Nanobody variants against UPF0102 protein KHX55_00645

Target, from Pseudomonadota (possibly one domain of the protein): MNNYHAGHFAEKIARWFLFFKGYRLIAQNYITGRGTNAGEVDLIVCRGKTLVFVEVKKRSSPERAAYAVLPAQQRRIRRAAEVFLAKHPQFKDYNIRFDAFLVCFPCRFLHLISVF

Starting nanobody, numbered sequentially like the target: QVKLEESGGGLVQAGRSLRLSCAASEHTSSIIGMGWFRQAPGKERESVAVIRVSDGRTSYADSVKGRFTISRDNAKKTLYLQMNSLKPEDTAVYYCAAGDRYYELYISWGQGTQVTVSS

The two are predicted to dock like this:
């Protein structure tokens, strides 16, 4: 019935690992508007002076990591980052990074740093 | 991979306390965090409490803040969950979990222990 995707459980696991790595959660499921050009990203976290926009993806295996975030989705994530930064000037001096977090059901995960 | 074994579950009256334990079969430096999750019938598994190994910082679900306390005994390789002021809505299977970064990120899960809170 429901499409299987990186749903609530996968995002909870990503948040736990990011917390373990010292990241602080800033926002989750950030969406900037309506339509096909709306920005969206699963997680926004920070550590030190680095603000990270993280997309959580479900994969059948880690071998497909090279194409973890397709160009269309990268554009939406970059749009979300633009809007978020415009609305939150406290981050104006932060380094900006775009990561992916792969969930390889049932127990394996891969954090791909600075993938676009 | 670390093996986890929970104990301490059972039937308890509302308002009372229960202490869960989770023994790790082997300590490794690749473990970066541990925590407790729970799953009530018909619901998604949810985070209850987590502790970060590097600095001992903890995080709790809003529904348990002030009532539950997570702690870790590094010498005994044991994780604890002290559950005070128990409510019927705390009824669930409680799972110990460990986040491991050996090779890649991995989660080891315990088998779960049933906690049932009667009114």
């Amino acid at each position: 019935m429901n499409n299987y995707h990186a749903g609530h459980f996968a995002e909870k696991i990503a948040r736990w690992f990011l917390f373990f790595k010292g990241y602080r959660l800033i926002a989750q499921n950030y969406i900037t508007g309506r339509g096909t050009n709306a920005g969206e990203v699963d997680l926004i976290v920070c550590r030190g002076k680095t603000l990270v926009f993280v997309e959580v993806k479900k994969r059948s295996s880690p071998e497909r990591a090279a194409y973890a975030v397709l160009p269309a989705q990268q554009r939406r994530i970059r749009r979300a980052a633009e809007v978020f930064l415009a609305k939150h000037p406290q981050f104006k001096d932060y380094n900006i990074r775009f990561d992916a977090f792969l969930v390889c059901f049932p127990c394996r995960f891969l954090h791909l740093i600075s993938v676009f | 991979q670390v093996k986890l074994e929970e104990s301490g579950g059972g039937l308890v009256q509302a308002g009372r306390s229960l202490r869960l334990s989770c023994a790790a079969s082997e300590h490794t430096s690749s473990i970066i965090g541990m925590g407790w999750f729970r799953q009530a019938p018909g619901k998604e598994r949810e985070s209850v409490a987590v502790i970060r190994v590097s600095d001992g910082r903890t995080s709790y679900a809003d529904s348990v803040k002030g009532r539950f306390t997570i702690s870790r005994d590094n010498a005994k390789k044991t994780l604890y969950l002290q559950m005070n002021s128990l409510k019927p809505e705390d009824t669930a299977v409680y799972y110990c979990a460990a986040g491991d970064r050996y090779y890649e990120l991995y989660i080891s899960w315990g088998q779960g222990t049933q906690v049932t809170v009667s009114s």

Every structure and binding outcome here comes from prediction, with nothing measured.

Variant 1. I32V and G33P in the nanobody's CDR1 are combined with E104D in CDR3. In the starting design, the first incumbent, I32 rests against target F17 and F20, G33 grazes F20, and E104 forms a salt bridge with target R108. The variant ranks worse and is set aside. No reliable binding pose emerges, so the shortened side chains and the backbone-restricting proline cannot be judged separately.

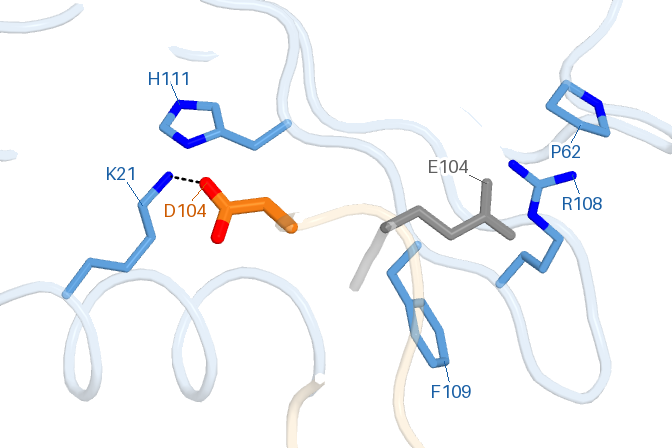
E104D near target R108 and F109, with the old side chain gray, the new one orange and target residues blue. Here and below, any dashes link polar atoms that lie close in one sampled model; some don't hold up in repeat predictions, and the text doesn't count them.

Variant 2. G33M alone adds a long, flexible side chain where glycine only brushes target F20. The substitution is computed to be unfavorable. The complex cannot be modelled with confidence, possibly because there is little room for a side chain beside that ring.

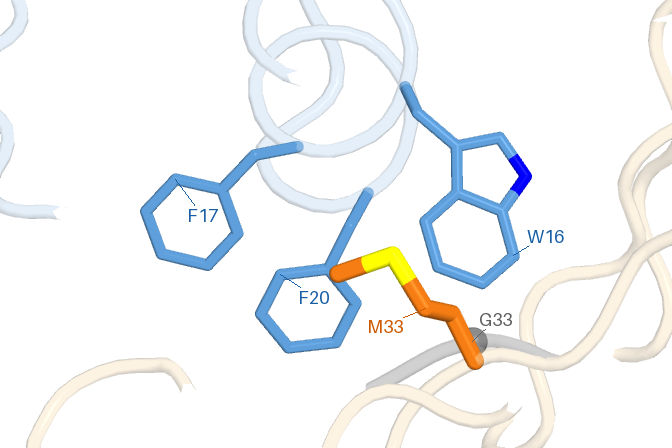
G33M with target W16, F17 and F20.

Variant 3. G99F replaces a CDR3 glycine that makes only faint contact with target F17 and F20. The modelled interface improves, and this variant becomes the incumbent. F99 nestles against W16, F17 and F20 of the target helix, probably filling a hydrophobic space that glycine leaves empty. Elsewhere, binder S59 reaches target W16, while binder W109 loses target I13.

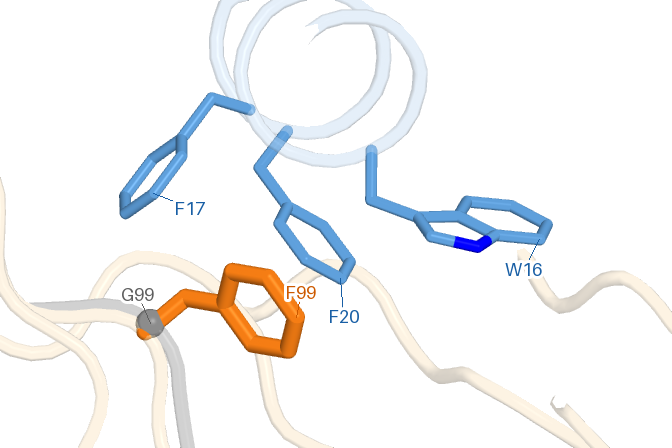
G99F with target W16, F17 and F20.

Variant 4. I32D puts a negative charge in place of an isoleucine that now leans on target F20. It is predicted to weaken binding and is dropped. D32 still touches F20, binder F37 gains target I13, and binder W109 gains a hydrogen bond to the backbone of target P106. The cost of drawing a carboxylate out of water against a nonpolar ring likely outweighs these additions.

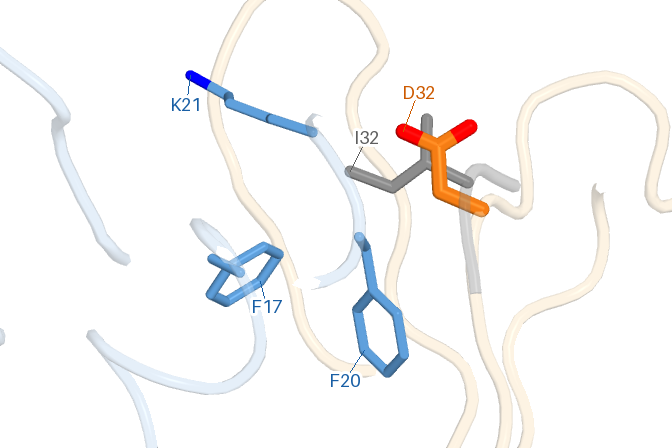
I32D with target F17, F20 and K21.

Variant 5. G33L, R57S and I107V are made together. G33 skims target F20, and R57 in CDR2 lies against F19. I107 in CDR3 contacts target I13, F17 and F109, and forms a backbone hydrogen bond with target C107. The variant ranks far worse than the incumbent. Without a dependable pose, added bulk at 33 cannot be distinguished from the trimming at 57 and 107.

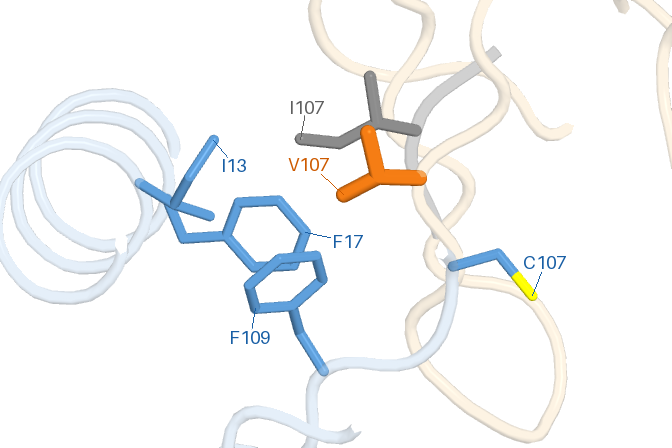
I107V with target I13, F17, C107 and F109.

Variant 6. I32L exchanges the isoleucine touching target F20 for its isomer. The ranking is essentially unchanged, so I32 stays. L32 reaches F17 as well as F20. Taken with D32, this suggests that hydrophobic character matters more here than the exact branching.

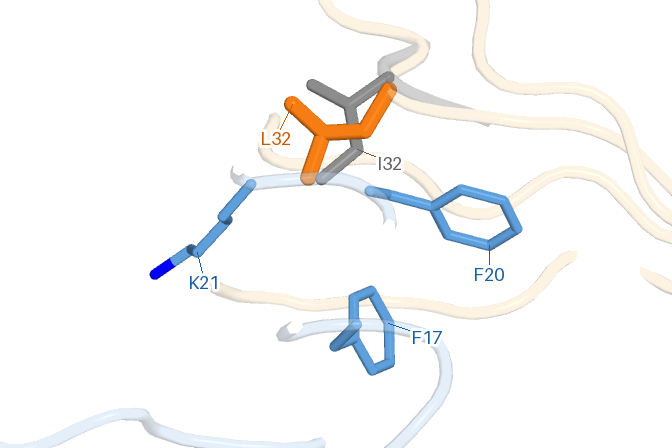
I32L with target F17, F20 and K21.

Variant 7. G33L is now made alone, at the glycine lying just within reach of target F20. The modelled interface deteriorates sharply, and the variant is discarded. Again the pose is unresolved. This substitution could by itself account for variant 5, leaving the effects of R57S and I107V unknown.

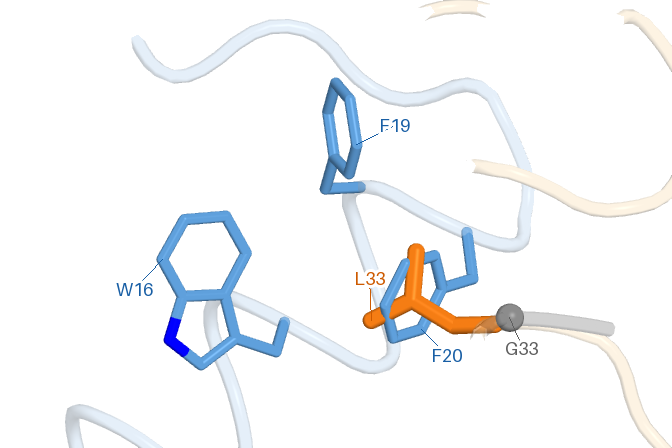
G33L laid onto the earlier design's pose, with target W16, F19 and F20.

Variant 8. L105I alters a CDR3 leucine that contacts target F17, F101 and F109, and hydrogen-bonds backbone to backbone with F109. This ranks worse, and leucine is kept. I105 retains all those interactions, so the contacts do not explain the result. Isoleucine branches at the β-carbon, close to the backbone, and may fit awkwardly where the loop meets the target strand.

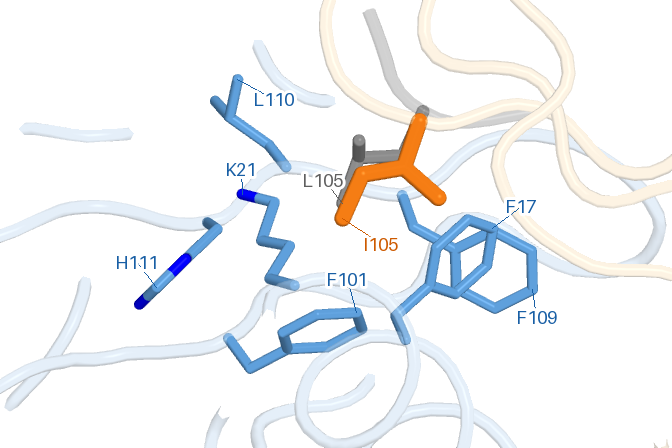
L105I with target F17, F101 and F109.

Variant 9. S59R replaces a small CDR2 serine touching target W16 with a long, positively charged residue. Predicted binding holds about level, and the incumbent stands. R59 contacts F19 instead of W16, apparently trading one aromatic neighbor for another without net benefit.

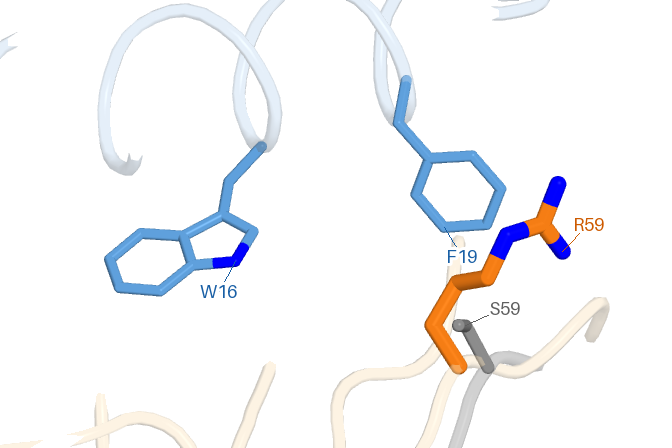
S59R with target W16 and F19.

Variant 10. S59L puts a hydrophobic side chain at the same serine beside target W16. It ranks about even with the incumbent and is not adopted. L59 touches both W16 and F19. Since polar, charged and nonpolar residues fare alike, position 59 probably contributes little.

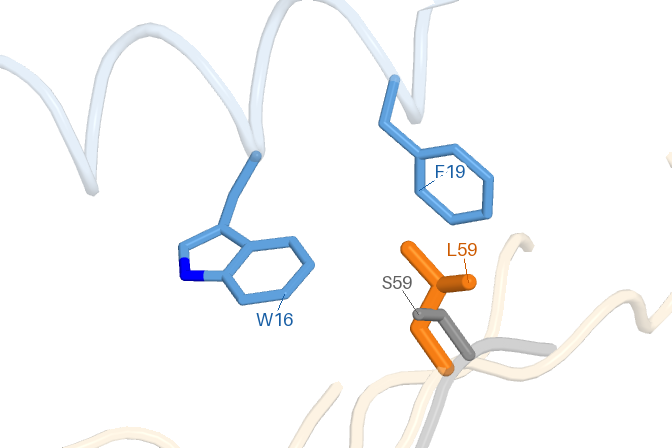
S59L with target W16 and F19.

Variant 11. L105M gives an unbranched side chain to the position contacting target F17, F101 and F109. The computed effect is neutral, so L105 remains. M105 preserves those contacts and the backbone hydrogen bond, and extends to target L110 and H111. Wider side-chain contact seems to earn nothing here, though methionine avoids the penalty seen with isoleucine.

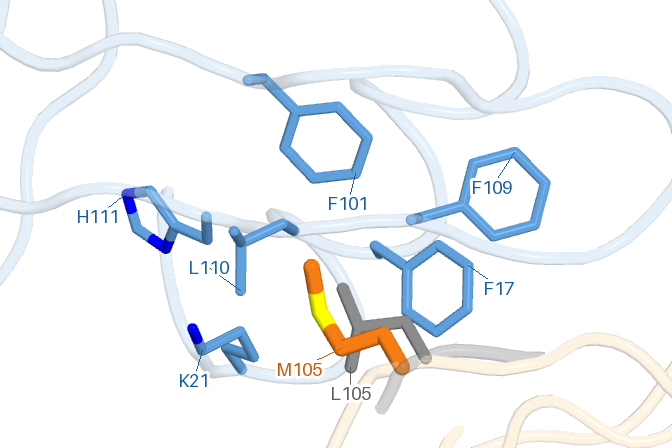
L105M with target F17, F101, F109, L110 and H111.

Variant 12. V50P and T58N in CDR2 accompany L105G. V50 sits against target W16 and F20, T58 has no consistent target contact, and L105 touches F17, F101 and F109. The combination is predicted to strengthen binding, and all three substitutions enter the incumbent. P50 adds F19, which N58 also brushes, while G105 keeps only the backbone hydrogen bond to F109. Binder S47 gains a hydrogen bond to target W16, F99 reaches target F109, and E104 exchanges its R108 salt bridge for contact with target L110. Binder S59 loses W16, and I107 loses F17. Removing the leucine may let CDR3 settle differently while proline fits the aromatic helix face, but no single substitution can be credited.

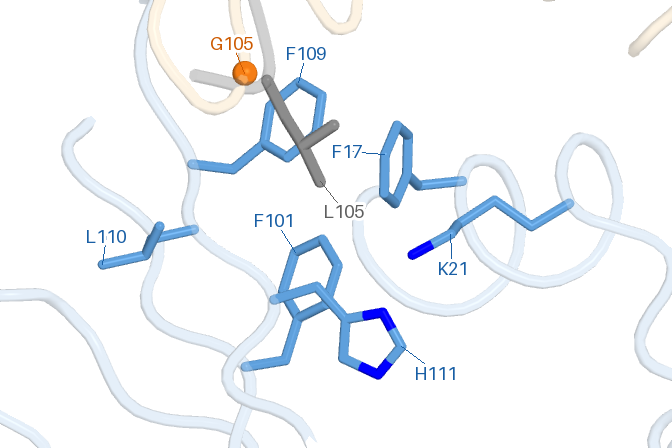
L105G with target F17, F101 and F109.

Variant 13. E104D shortens the glutamate that now rests against target L110. The modelled interface is much the same, and E104 is retained. D104 keeps the L110 contact. With the salt bridge already gone, the reach of this acidic side chain appears unimportant.

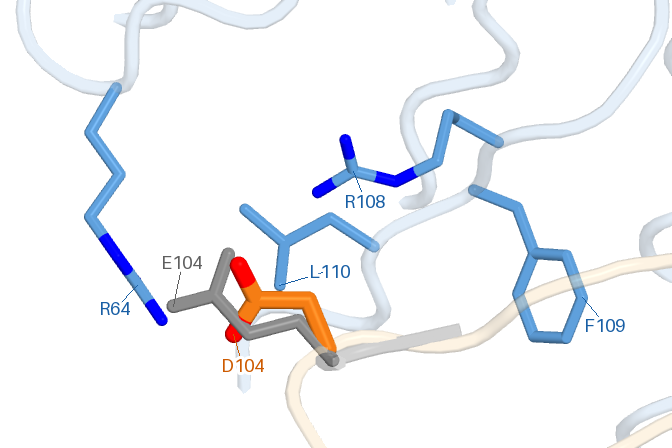
E104D with target R108, F109 and L110.

Variant 14. I32L, P50V and F99V are combined. I32 contacts target F17 and F20, P50 contacts W16, F19 and F20, and F99 spans I13, W16, F17, F20 and F109. The set is computed to be strongly unfavorable and is rejected. L32 only grazes F20 and K21, V50 keeps proline's partners, and V99 loses I13 and W16. Binder E104 also parts from target L110. An underfilled space at 99 is a plausible cause, since I32L was neutral in an earlier background, but the three effects are not separated.

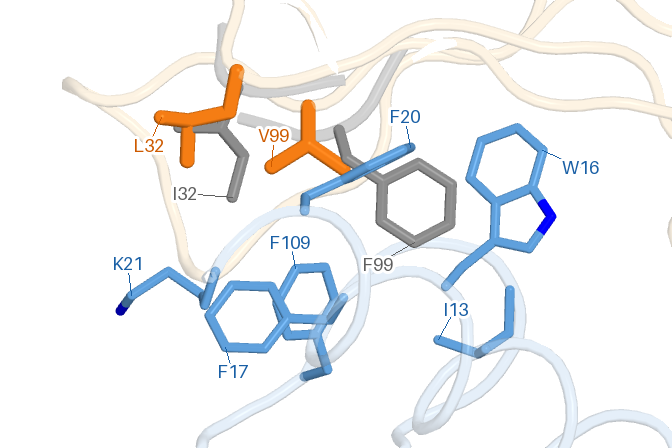
F99V and I32L with target I13, W16, F17, F20, K21 and F109.

Variant 15. F99L alone removes the aromatic ring that touches target I13, W16, F17, F20 and F109. The ranking hardly moves, and F99 stays. L99 holds all of these except I13, while binder F37 picks up target K12. The site seems to need hydrophobic bulk reaching W16, rather than a ring as such.

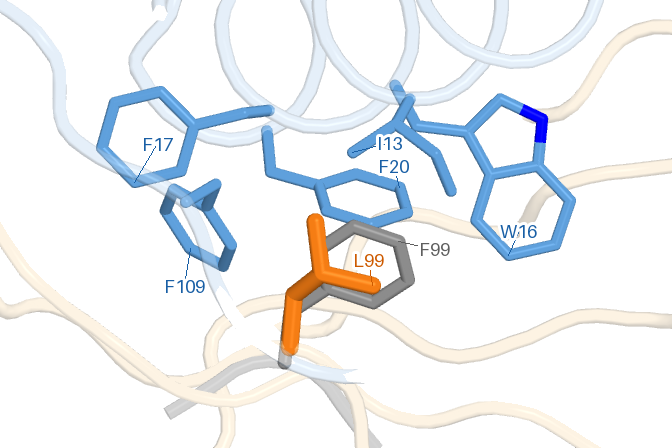
F99L with target I13, W16, F17, F20 and F109.

Variant 16. G33V places a compact, branched side chain at the glycine bordering target F20. It is predicted to weaken binding substantially, and glycine is kept. V33 contacts W16 and F20, but binder I32 loses F20 and P50 loses F19. Binder R52 shifts its hydrogen bond from the backbone of F19 to that of F20, while R57 gains F19 and Y102 gains F17. Valine appears to push the helix out of its seat, consistent with crowding by methionine and leucine.

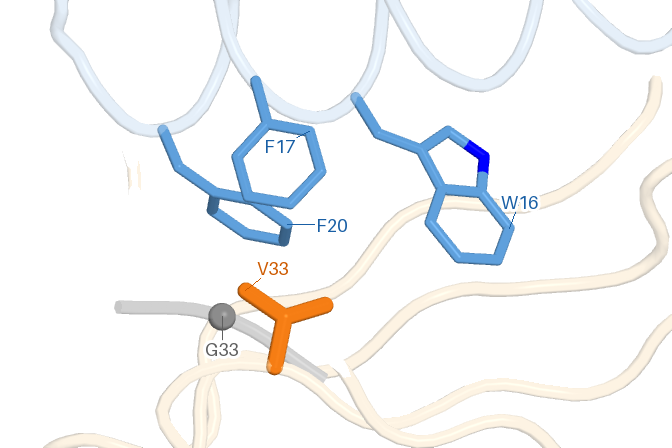
G33V with target W16, F17 and F20.

Variant 17. G105I adds a side chain where glycine offers only its backbone hydrogen bond to target F109. The modelled interface deteriorates markedly, so G105 remains. I105 keeps the bond and touches F17 and F109, and binder I107 regains F17. However, F99 loses F109, E104 loses L110, and I107 loses its packing against target C107. Isoleucine has now ranked below both leucine and glycine, suggesting that its β-branch disturbs the loop's fit along the strand.

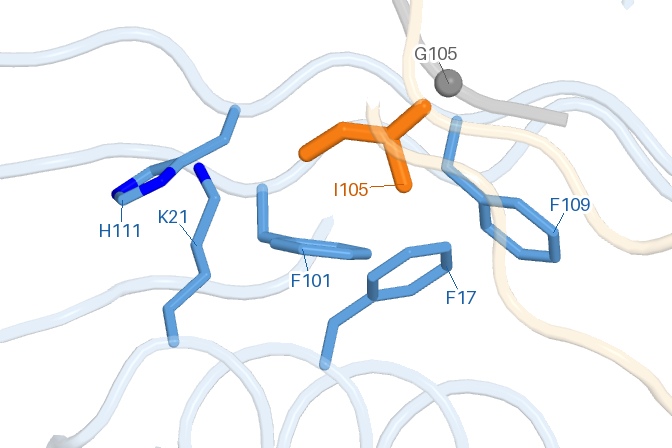
G105I with target F17, F101 and F109.

Variant 18. R101I replaces a CDR3 arginine that has no persistent contact with the target. The variant ranks better and takes over as incumbent. I101 only skims target F17, and binder I32 gains target K21. These modest additions explain little, though removing a positive charge near K21 and the hydrophobic helix face may help.

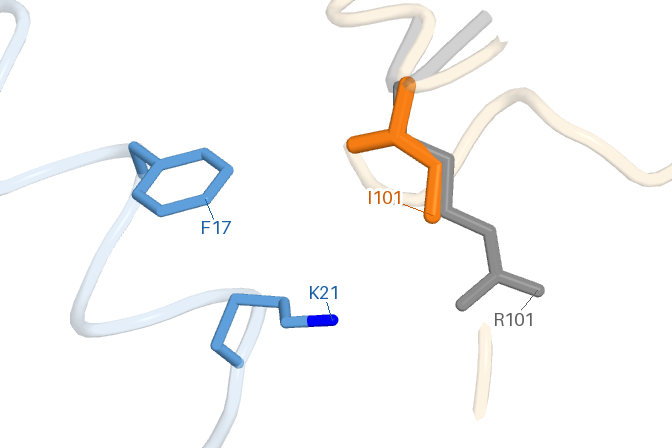
R101I with target F17 and K21.

This last incumbent is the best design overall. It carries V50P, T58N, G99F, R101I and L105G, has a confidently predicted interface, and ranks far better than the start.

Final nanobody: QVKLEESGGGLVQAGRSLRLSCAASEHTSSIIGMGWFRQAPGKERESVAPIRVSDGRNSYADSVKGRFTISRDNAKKTLYLQMNSLKPEDTAVYYCAAFDIYYEGYISWGQGTQVTVSS

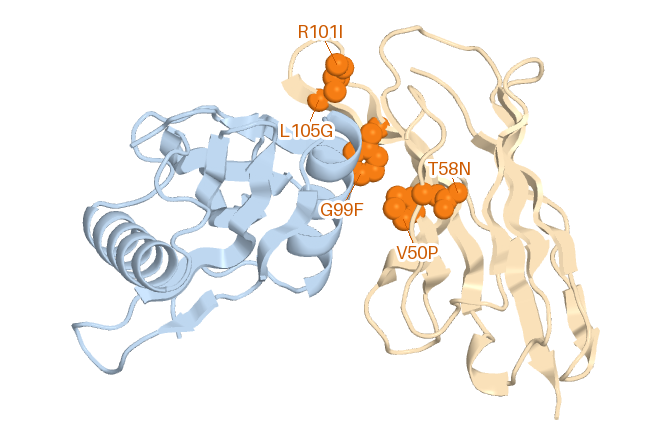
The final complex, with the target pale blue, the binder pale orange and side chains that differ from the start as orange spheres.

The predictions favor a binder that covers the target's hydrophobic helix face (F9, I13, W16, F17, F19 and F20) while pairing with its strand at C107 and F109. Binder position 99 bridges the two and suits a large hydrophobe, phenylalanine or leucine. Position 32 suits isoleucine or leucine, and 101 prefers isoleucine to arginine. P50 and R52 flank F19 and F20, while framework F37, R45, S47 and W109 cover the helix from F9 to W16. Along the strand, G105 and I107 supply backbone hydrogen bonds, and Y106 lies against C107 and R108. Glycine at 105 and proline at 50 are supported as part of a combination with N58.

The predictions disfavor every replacement tried for G33, aspartate at 32, isoleucine at 105 and, less certainly, valine at 99. Position 59 is permissive, and the salt bridge from binder 104 appears dispensable. Extra contacts alone do not promise a better rank: the modelled interface favors bulk where there is room for it and glycine where the fit is already close.